# Mutations in a minibinder against a head-to-tail stopper

The target is a head-to-tail stopper protein from Microbacteriaceae. The site considered here spans several strands, a short helical segment near the N-terminus and neighboring loops.

Target sequence: MRLPDYFTPHTVEIRPLKSGGGMGGGYGQPRTVRAWVVDEQQTVATAVDSETLSSGTVSIEIDEVVPLGSLVTVWKGRPRQREAAVISVETFDHERLPSYQTLYLK

The binder is a helical minibinder of 67 residues, which initially has no reliably predicted position on the target.

Starting sequence: SEEELEELLDELDEIADLIEELLEEGDDEAEAYARRAWKIFRKLNKRPDLKRKASFRFARVIEAVQQ

The two are predicted to dock like this:
């Protein structure tokens, strides 16, 4: 089930982190995704650290492919515009409720 | 605290009722309440013992916004 439009009033730009070979990783083409952006400082666990500080969250459709380390631009064109890396992802996958994922930004 | 979590569960039920009323009146505030409910749901869903209760109430919110 998709997120209702009421739940995604914002848009973000995502540059997916590529898994690069010998030339190293880069970022794929940016794409614009509907989202709910919340600027909220909170502590999250990552693969390498049990407590890492996050600057905010971006909640999007679960089927978007966003590798850890991908760059997300929030508030584009506004004074609060910033770009941050995805440090953690929480998923909610449900048969009857809308499925979604929440990206935690550095 | 447990009391704060029970209050959040009750708030989800109240928001579902409120959204139904706001949409009948054509009031745009229904969107803000739907997003508040979603924030509450995500907080409750982090607790394994509350997932079922939170999911049931959030389903009411989803049904209301998809009317």
């Amino acid at each position: 089930m998709r997120l209702p439009d009421y739940f995604t009033p914002h848009t973000v730009e995502i540059r997916p982190l590529k898994s690069g070979g010998g030339m190293g990783g880069g970022y794929g083409q940016p794409r614009t995704v509907r989202a709910w952006v919340v600027d909220e400082q909170q502590t999250v666990a990552t693969a390498v650290d049990s407590e890492t500080l996050s600057s905010g969250t971006v909640s999007i459709e679960i089927d978007e492919v966003v590798p850890l380390g991908s760059l997300v631009t929030v508030w584009k064109g506004r004074p609060r515009q910033r770009e941050a890396a995805v440090i953690s992802v929480e998923t909610f996958d449900h048969e009857r409720l809308p499925s979604y994922q929440t990206l935690y930004l550095k | 605290s447990e009391e704060e979590l029970e209050e959040l569960l009750d708030e989800l039920d109240e928001i579902a009722d409120l959204i139904e009323e706001l949409l009948e009146e054509g009031d745009d505030e229904a969107e803000a309440y739907a997003r508040r409910a979603w924030k509450i749901f995500r907080k409750l869903n982090k607790r394994p013992d509350l997932k079922r209760k939170a999911s049931f109430r959030f389903a009411r919110v989803i049904e209301a916004v998809q009317q």

All structures, and all verdicts on whether a mutation strengthens, weakens or maintains binding, are computed rather than measured. Each mutant is built from and compared with the parent sequence, the best design up to that point. Mutations are always in the binder.

## E31Q

E31Q replaces an acid in helix 2 with a neutral amide; the original contacts are unknown because the starting placement is uncertain. Predicted affinity is higher, and the mutation is kept. The binder now takes a defined position, with Q31 against target Y6. Removing the charge may make it easier for this side chain to lie beside an aromatic ring.

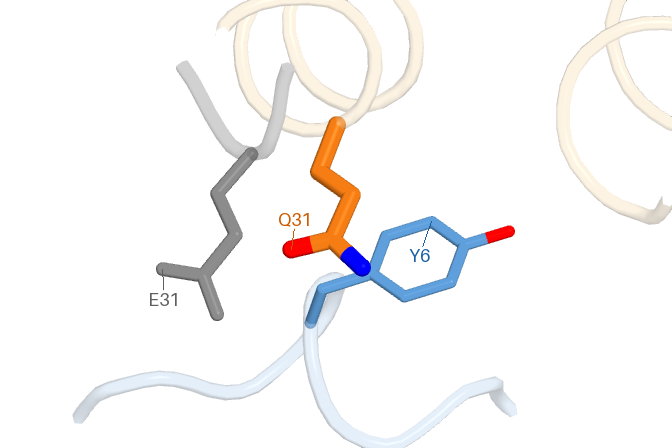
E31Q beside target Y6, with the old side chain in gray, the new one in orange and the target residue in blue. Here and below, any dashes link polar atoms that lie close in one sampled model; the text follows the consensus of the predictions, so the two can differ.

## W38Y and I62L

Binder W38, in helix 2, contacts target L3, F7, W36, S59 and Y100, while I62, in helix 3, meets target M1, F7 and P98. With W38Y and I62L, the mutant is predicted to bind much worse and is discarded. It cannot be placed reliably. Tyrosine may be too small to span the surface that tryptophan covers, although the altered branching at position 62 could also be responsible.

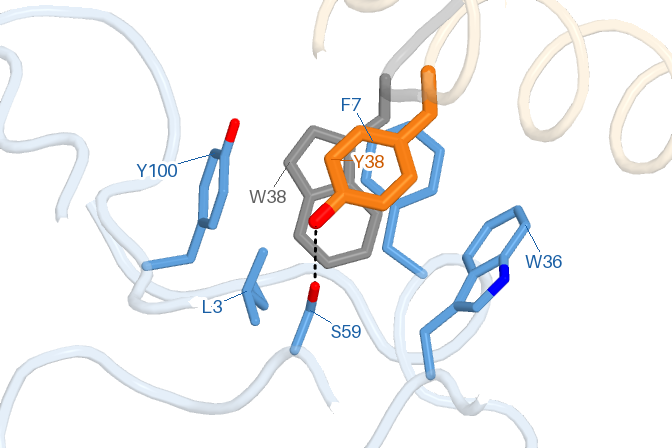
W38Y among target L3, F7, W36, S59 and Y100.

## R35F

R35F replaces a helix 2 arginine that hydrogen-bonds to the backbone of target Y6 and lies against target F7, P9 and W36. Predicted affinity is much lower, so the parent sequence stands. No dependable binding arrangement emerges. Phenylalanine cannot supply the hydrogen bond, which may matter in this particular sequence background.

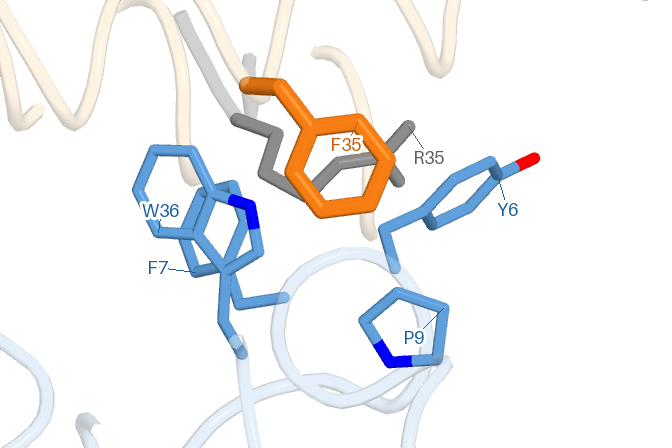
R35F with target Y6, F7, P9 and W36.

## A34E, K39L and S55W

In helix 2, A34 grazes target Y6 and F7, and K39 rests on target W36 while forming a salt bridge with target E40. In helix 3, S55 lightly contacts target F92 and L97. Together, A34E, K39L and S55W give much lower predicted affinity, and none is retained. The binder's position becomes uncertain. A charge beside aromatic rings, a lost salt bridge and an oversized side chain are all plausible causes that this mutant cannot separate.

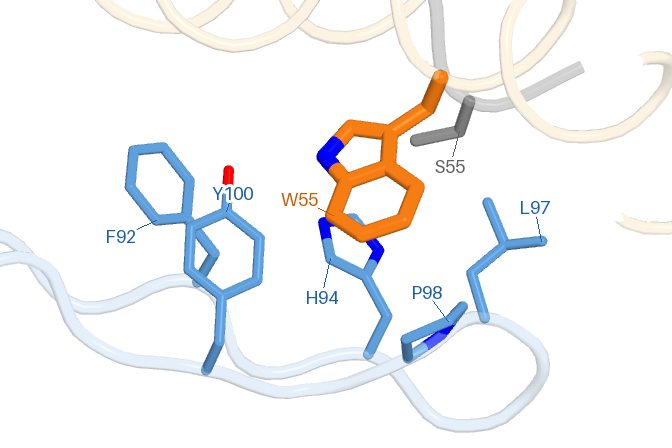
S55W with target F92, H94, L97, P98 and Y100.

## R42T

Binder R42 extends from helix 2 across target W36 and Y100 and hydrogen-bonds to target S59. The R42T mutant is predicted to bind far worse, and arginine stays. The modelled complex is no longer well defined. Threonine is probably too short both to cover the rings and to reach the serine, and it is also less suited to a helix.

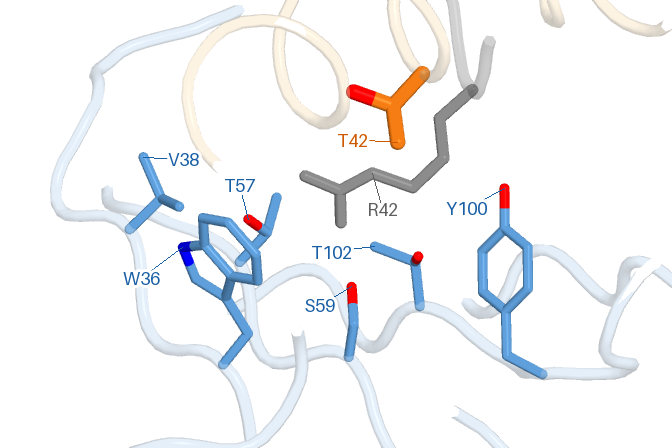
R42T with target W36, V38, T57, S59, Y100 and T102.

## A34W, R35V and I62W

A34W enlarges a residue at the edge of target Y6 and F7. R35V removes the arginine that contacts target F7, P9, W36 and the Y6 backbone, and I62W adds bulk where isoleucine meets target M1, F7 and P98. Predicted affinity is far lower, and the set is dropped. The binder has no trustworthy placement. The tryptophans may crowd the target's N-terminal segment, but their effect cannot be distinguished from that of R35V.

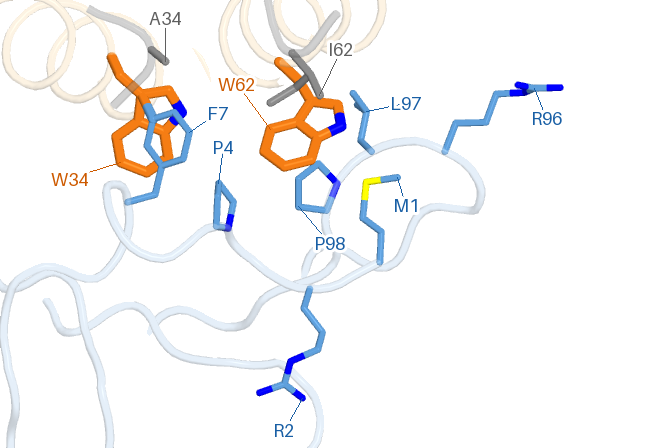
I62W and A34W near target M1, P4, F7, L97 and P98.

## A59W

A59W puts a large aromatic group in helix 3, where alanine only brushes target L97. Predicted affinity is essentially unchanged, and the parent sequence is retained. W59 makes fuller contact with target L97. Elsewhere, binder K46 exchanges packing against target E90 for a salt bridge with it, and binder F41 loses target Y100. These gains and losses may cancel.

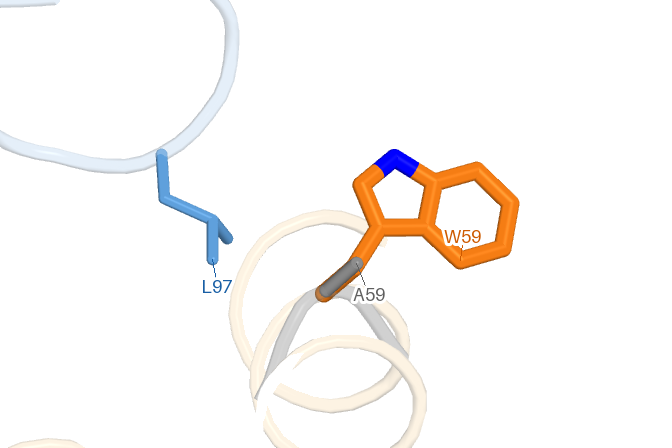
A59W beside target L97.

## S55I

S55I replaces the small polar residue in helix 3 that just reaches target F92 and L97. This mutant is predicted to bind better and becomes the parent sequence. I55 sits firmly against both residues, suggesting that a medium-sized aliphatic group fills nonpolar space left open by serine. Binder R42 also gains packing with target S59, and binder I62 with target L97. The salt bridge from binder K39 to target E40 is lost, as is the contact between binder N45 and target F92.

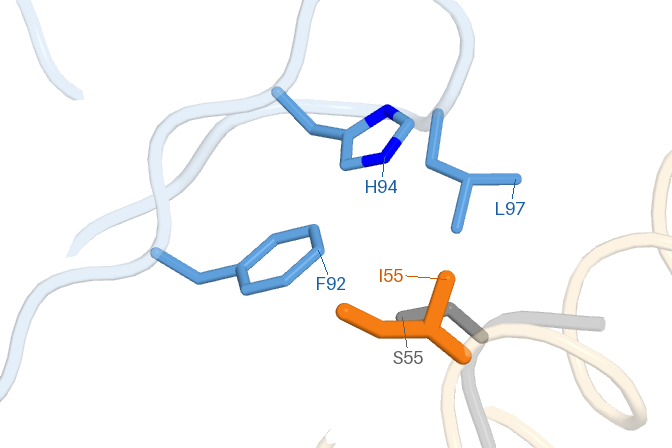
S55I with target F92, H94 and L97.

## R35F and Q66N

R35F again removes the arginine that bonds to the target Y6 backbone and contacts target F7, P9 and W36. Q66N shortens a residue at the end of helix 3 that skims target M1, P4 and Y6. Predicted affinity is higher, and both mutations are carried forward.

F35 lies against target F7, P9 and W36 without the hydrogen bond, and N66 keeps only a marginal contact with target M1. Binder K39 and R42 gain packing against target W36, while packing is lost between binder F41, R42 and I62 and target Y100, S59 and F7, respectively. A phenyl ring plausibly suits this ring-rich patch, yet R35F alone is strongly unfavorable in the earlier background. The difference could come from I55, N66 or both, and the contacts do not settle which.

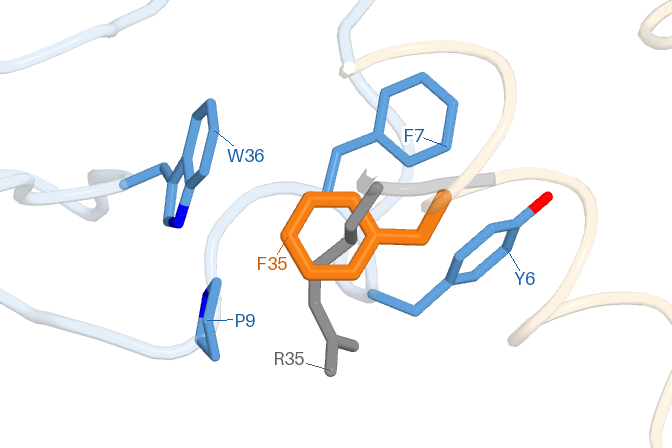
R35F with target Y6, F7, P9 and W36.

## A34R, F35K and F58I

Binder A34 borders target Y6 and F7, F35 covers target F7, P9 and W36, and F58 in helix 3 bridges target F7 and L97. The combination of A34R, F35K and F58I is predicted to bind much worse and is set aside. Its orientation on the target is unresolved. Adding positive charges while removing aromatic rings around target F7 probably disrupts a hydrophobic cluster, though no single mutation can be blamed.

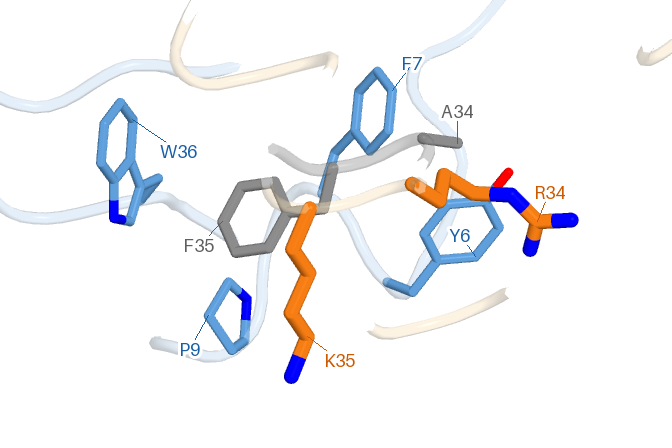
F35K and A34R, overlaid on the parent sequence's pose, with target Y6, F7, P9 and W36.

## F41V

F41V shrinks a helix 2 residue that rests against target F92. Predicted affinity is much lower, so phenylalanine remains. The mutant lacks a convincing bound position. Valine likely falls short of the target ring, and its branching close to the backbone may also weaken the helix.

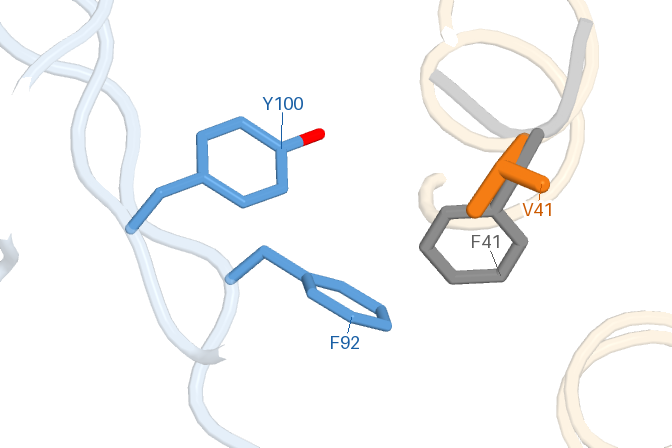
F41V with target F92 and Y100.

## I62M

In the parent sequence, I62 of helix 3 contacts target M1, L97 and P98. With I62M, the design is predicted to bind better, and the mutation is adopted. M62 keeps target L97 and P98 and reaches target F7 instead of M1, while binder W38 loses contact with target S59. The flexible, unbranched methionine may fit between these nonpolar groups more easily than a branched or bulky side chain.

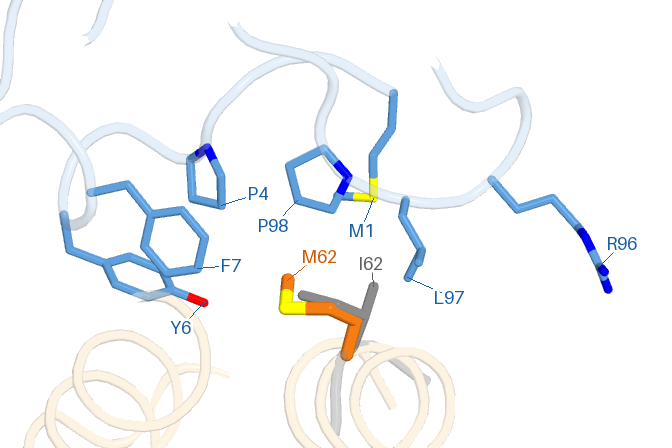
I62M among target M1, P4, Y6, F7, R96, L97 and P98.

## K46R and N66E

K46R alters a helix 2 lysine that hydrogen-bonds to target Y104, and N66E alters the helix 3 residue that grazes target M1. Predicted affinity is lower, and neither is kept. R46 nevertheless hydrogen-bonds to target Q42 and Y104 and forms a salt bridge with target E90, while E66 leans on target M1. Binder W38 regains target S59, and binder A34 loses target Y6. The richer contacts do not explain the result; the cost of stripping water from charged groups is one possibility.

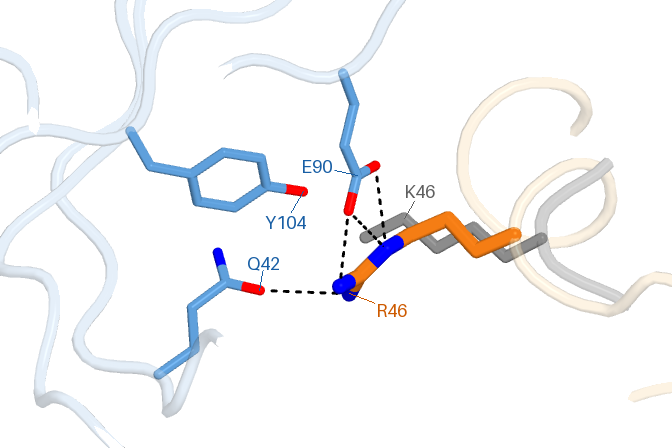
K46R with target Q42, E90 and Y104.

## K39W

Binder K39, in helix 2, lies along target W36. The K39W mutant is predicted to bind worse, leaving the parent sequence in place. W39 contacts the same target tryptophan and finds no new partner. The larger ring apparently adds nothing useful, but the contacts do not reveal why it is unfavorable.

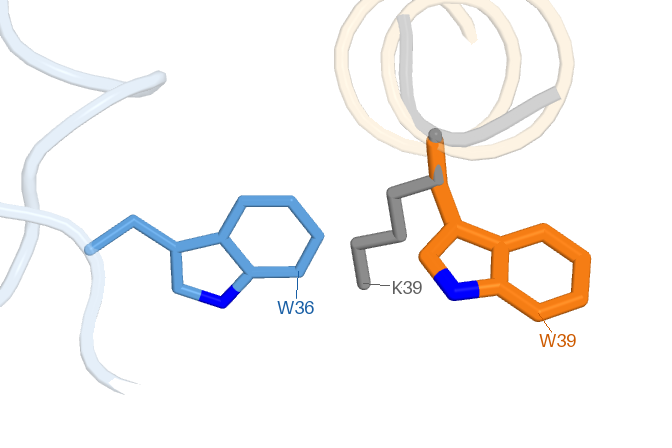
K39W beside target W36.

## A37G, A59I and V65I

Binder A37, in helix 2, has no persistent target contact. In helix 3, A59 and V65 make only glancing contact with target L97 and Y6, respectively. With A37G, A59I and V65I, predicted affinity is higher, and all three enter the parent sequence.

I59 now rests against target R96 and L97, whereas G37 still lacks a steady partner and I65 remains marginal to target Y6. Binder F41 gains target L97, binder I55 gains target H94, and binder A34 loses packing with target Y6. Closer coverage of the loop around target L97 is a likely explanation, but A59I is not tested alone, and added contact from tryptophan at that position brings no net benefit.

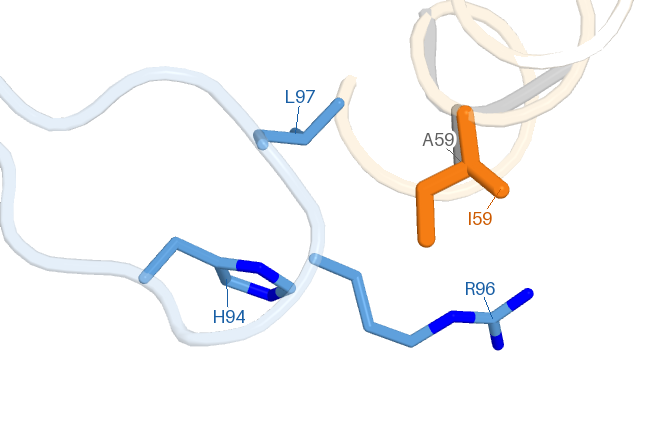
A59I with target H94, R96 and L97.

## I59L

I59L moves the branch point of the helix 3 side chain that contacts target R96 and L97. Predicted affinity is about the same, and isoleucine stays. L59 keeps both partners, while binder M62 gains target M1 and binder F41 loses target L97. This position seems tolerant of different hydrophobic shapes.

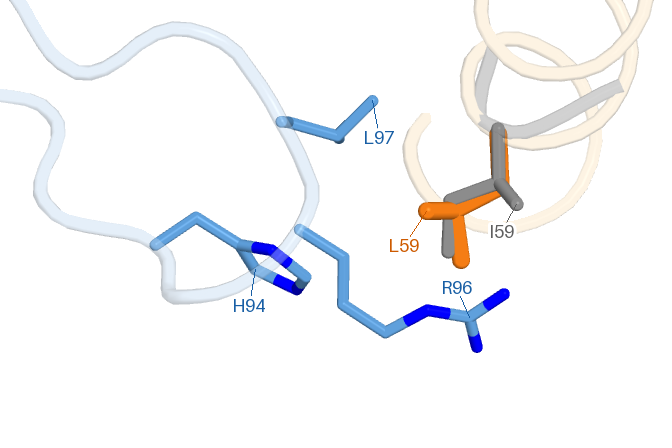
I59L with target H94, R96 and L97.

## Q31V, R42I and K46Y

Along helix 2, Q31 contacts target Y6, and R42 lies across target W36 and Y100 while hydrogen-bonding to target S59 and T102. Binder K46 forms a salt bridge with target E90 and a hydrogen bond with target Y104. The mutant carrying Q31V, R42I and K46Y is predicted to bind far worse and is not retained. No reliable complex is obtained. Loss of the polar network is a likely cause, consistent with R42T, although the individual effects are unresolved.

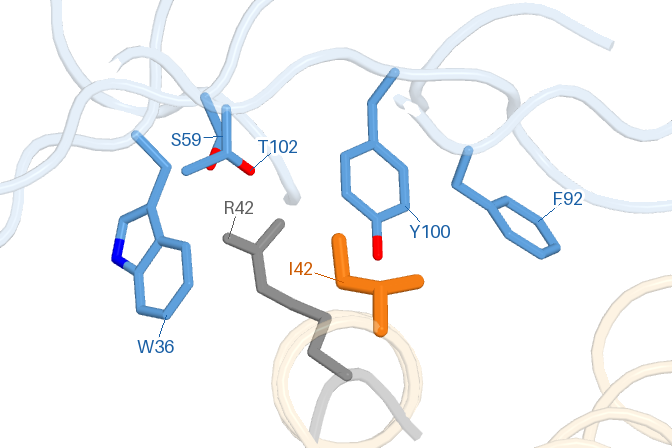
R42I, overlaid on the parent sequence's pose, with target W36, S59, F92, Y100 and T102.

## I55V

I55V trims a carbon from the helix 3 residue that contacts target F92, H94 and L97. The mutant is predicted to bind about equally well, so the parent sequence is unchanged. V55 keeps target H94 and L97 but no longer reaches F92. A smaller aliphatic group appears sufficient here.

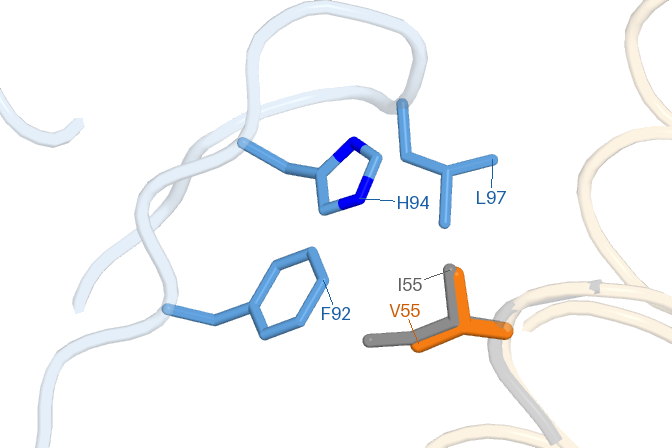
I55V with target F92, H94 and L97.

## The resulting design and the target's preferences

The best design carries E31Q, R35F, A37G, S55I, A59I, I62M, V65I and Q66N. It is predicted to bind much better than the starting sequence, and its interface is modelled with confidence.

Final sequence: SEEELEELLDELDEIADLIEELLEEGDDEAQAYAFRGWKIFRKLNKRPDLKRKAIFRFIRVMEAINQ

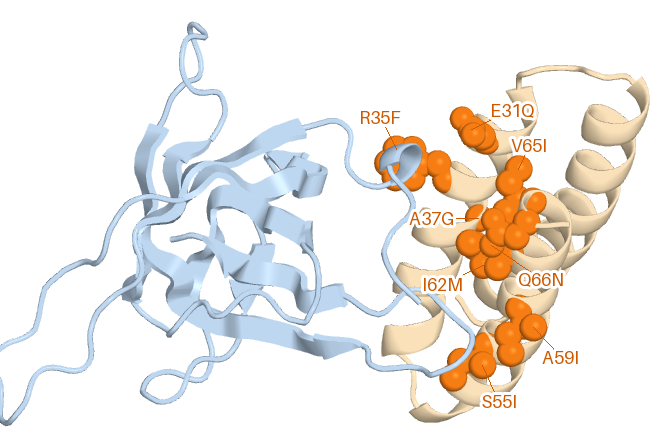
The whole final complex, with the target in pale blue, the binder in pale orange and side chains that differ from the start as orange spheres.

The predictions favor a binder whose helix 2 presents aromatic side chains to the target's own rings. Binder W38 spans target L3, F7, W36 and Y100, and binder F41 covers target F92 and L97, with binder N45 also on target F92. Phenylalanine at position 35 meets target F7 and W36, but its value depends on the surrounding sequence. Beside target Y6, neutral glutamine is preferred to glutamate at position 31.

On helix 3, they favor hydrophobic groups around target L97: isoleucine or valine at 55, the retained phenylalanine at 58, isoleucine or leucine at 59, and methionine at 62. Long charged side chains complete the modelled interface. Binder R42 combines packing on target W36 and Y100 with hydrogen bonds to target S59 and T102, binder K46 engages target E90 and Y104, and the untested binder E63 pairs with target R96.

The predictions argue most directly against short, branched replacements for binder F41 and R42, and against tryptophan at 39. Combinations that replace binder W38 or K46, or put a large or charged residue at 34, are also disfavored, although those effects are not isolated.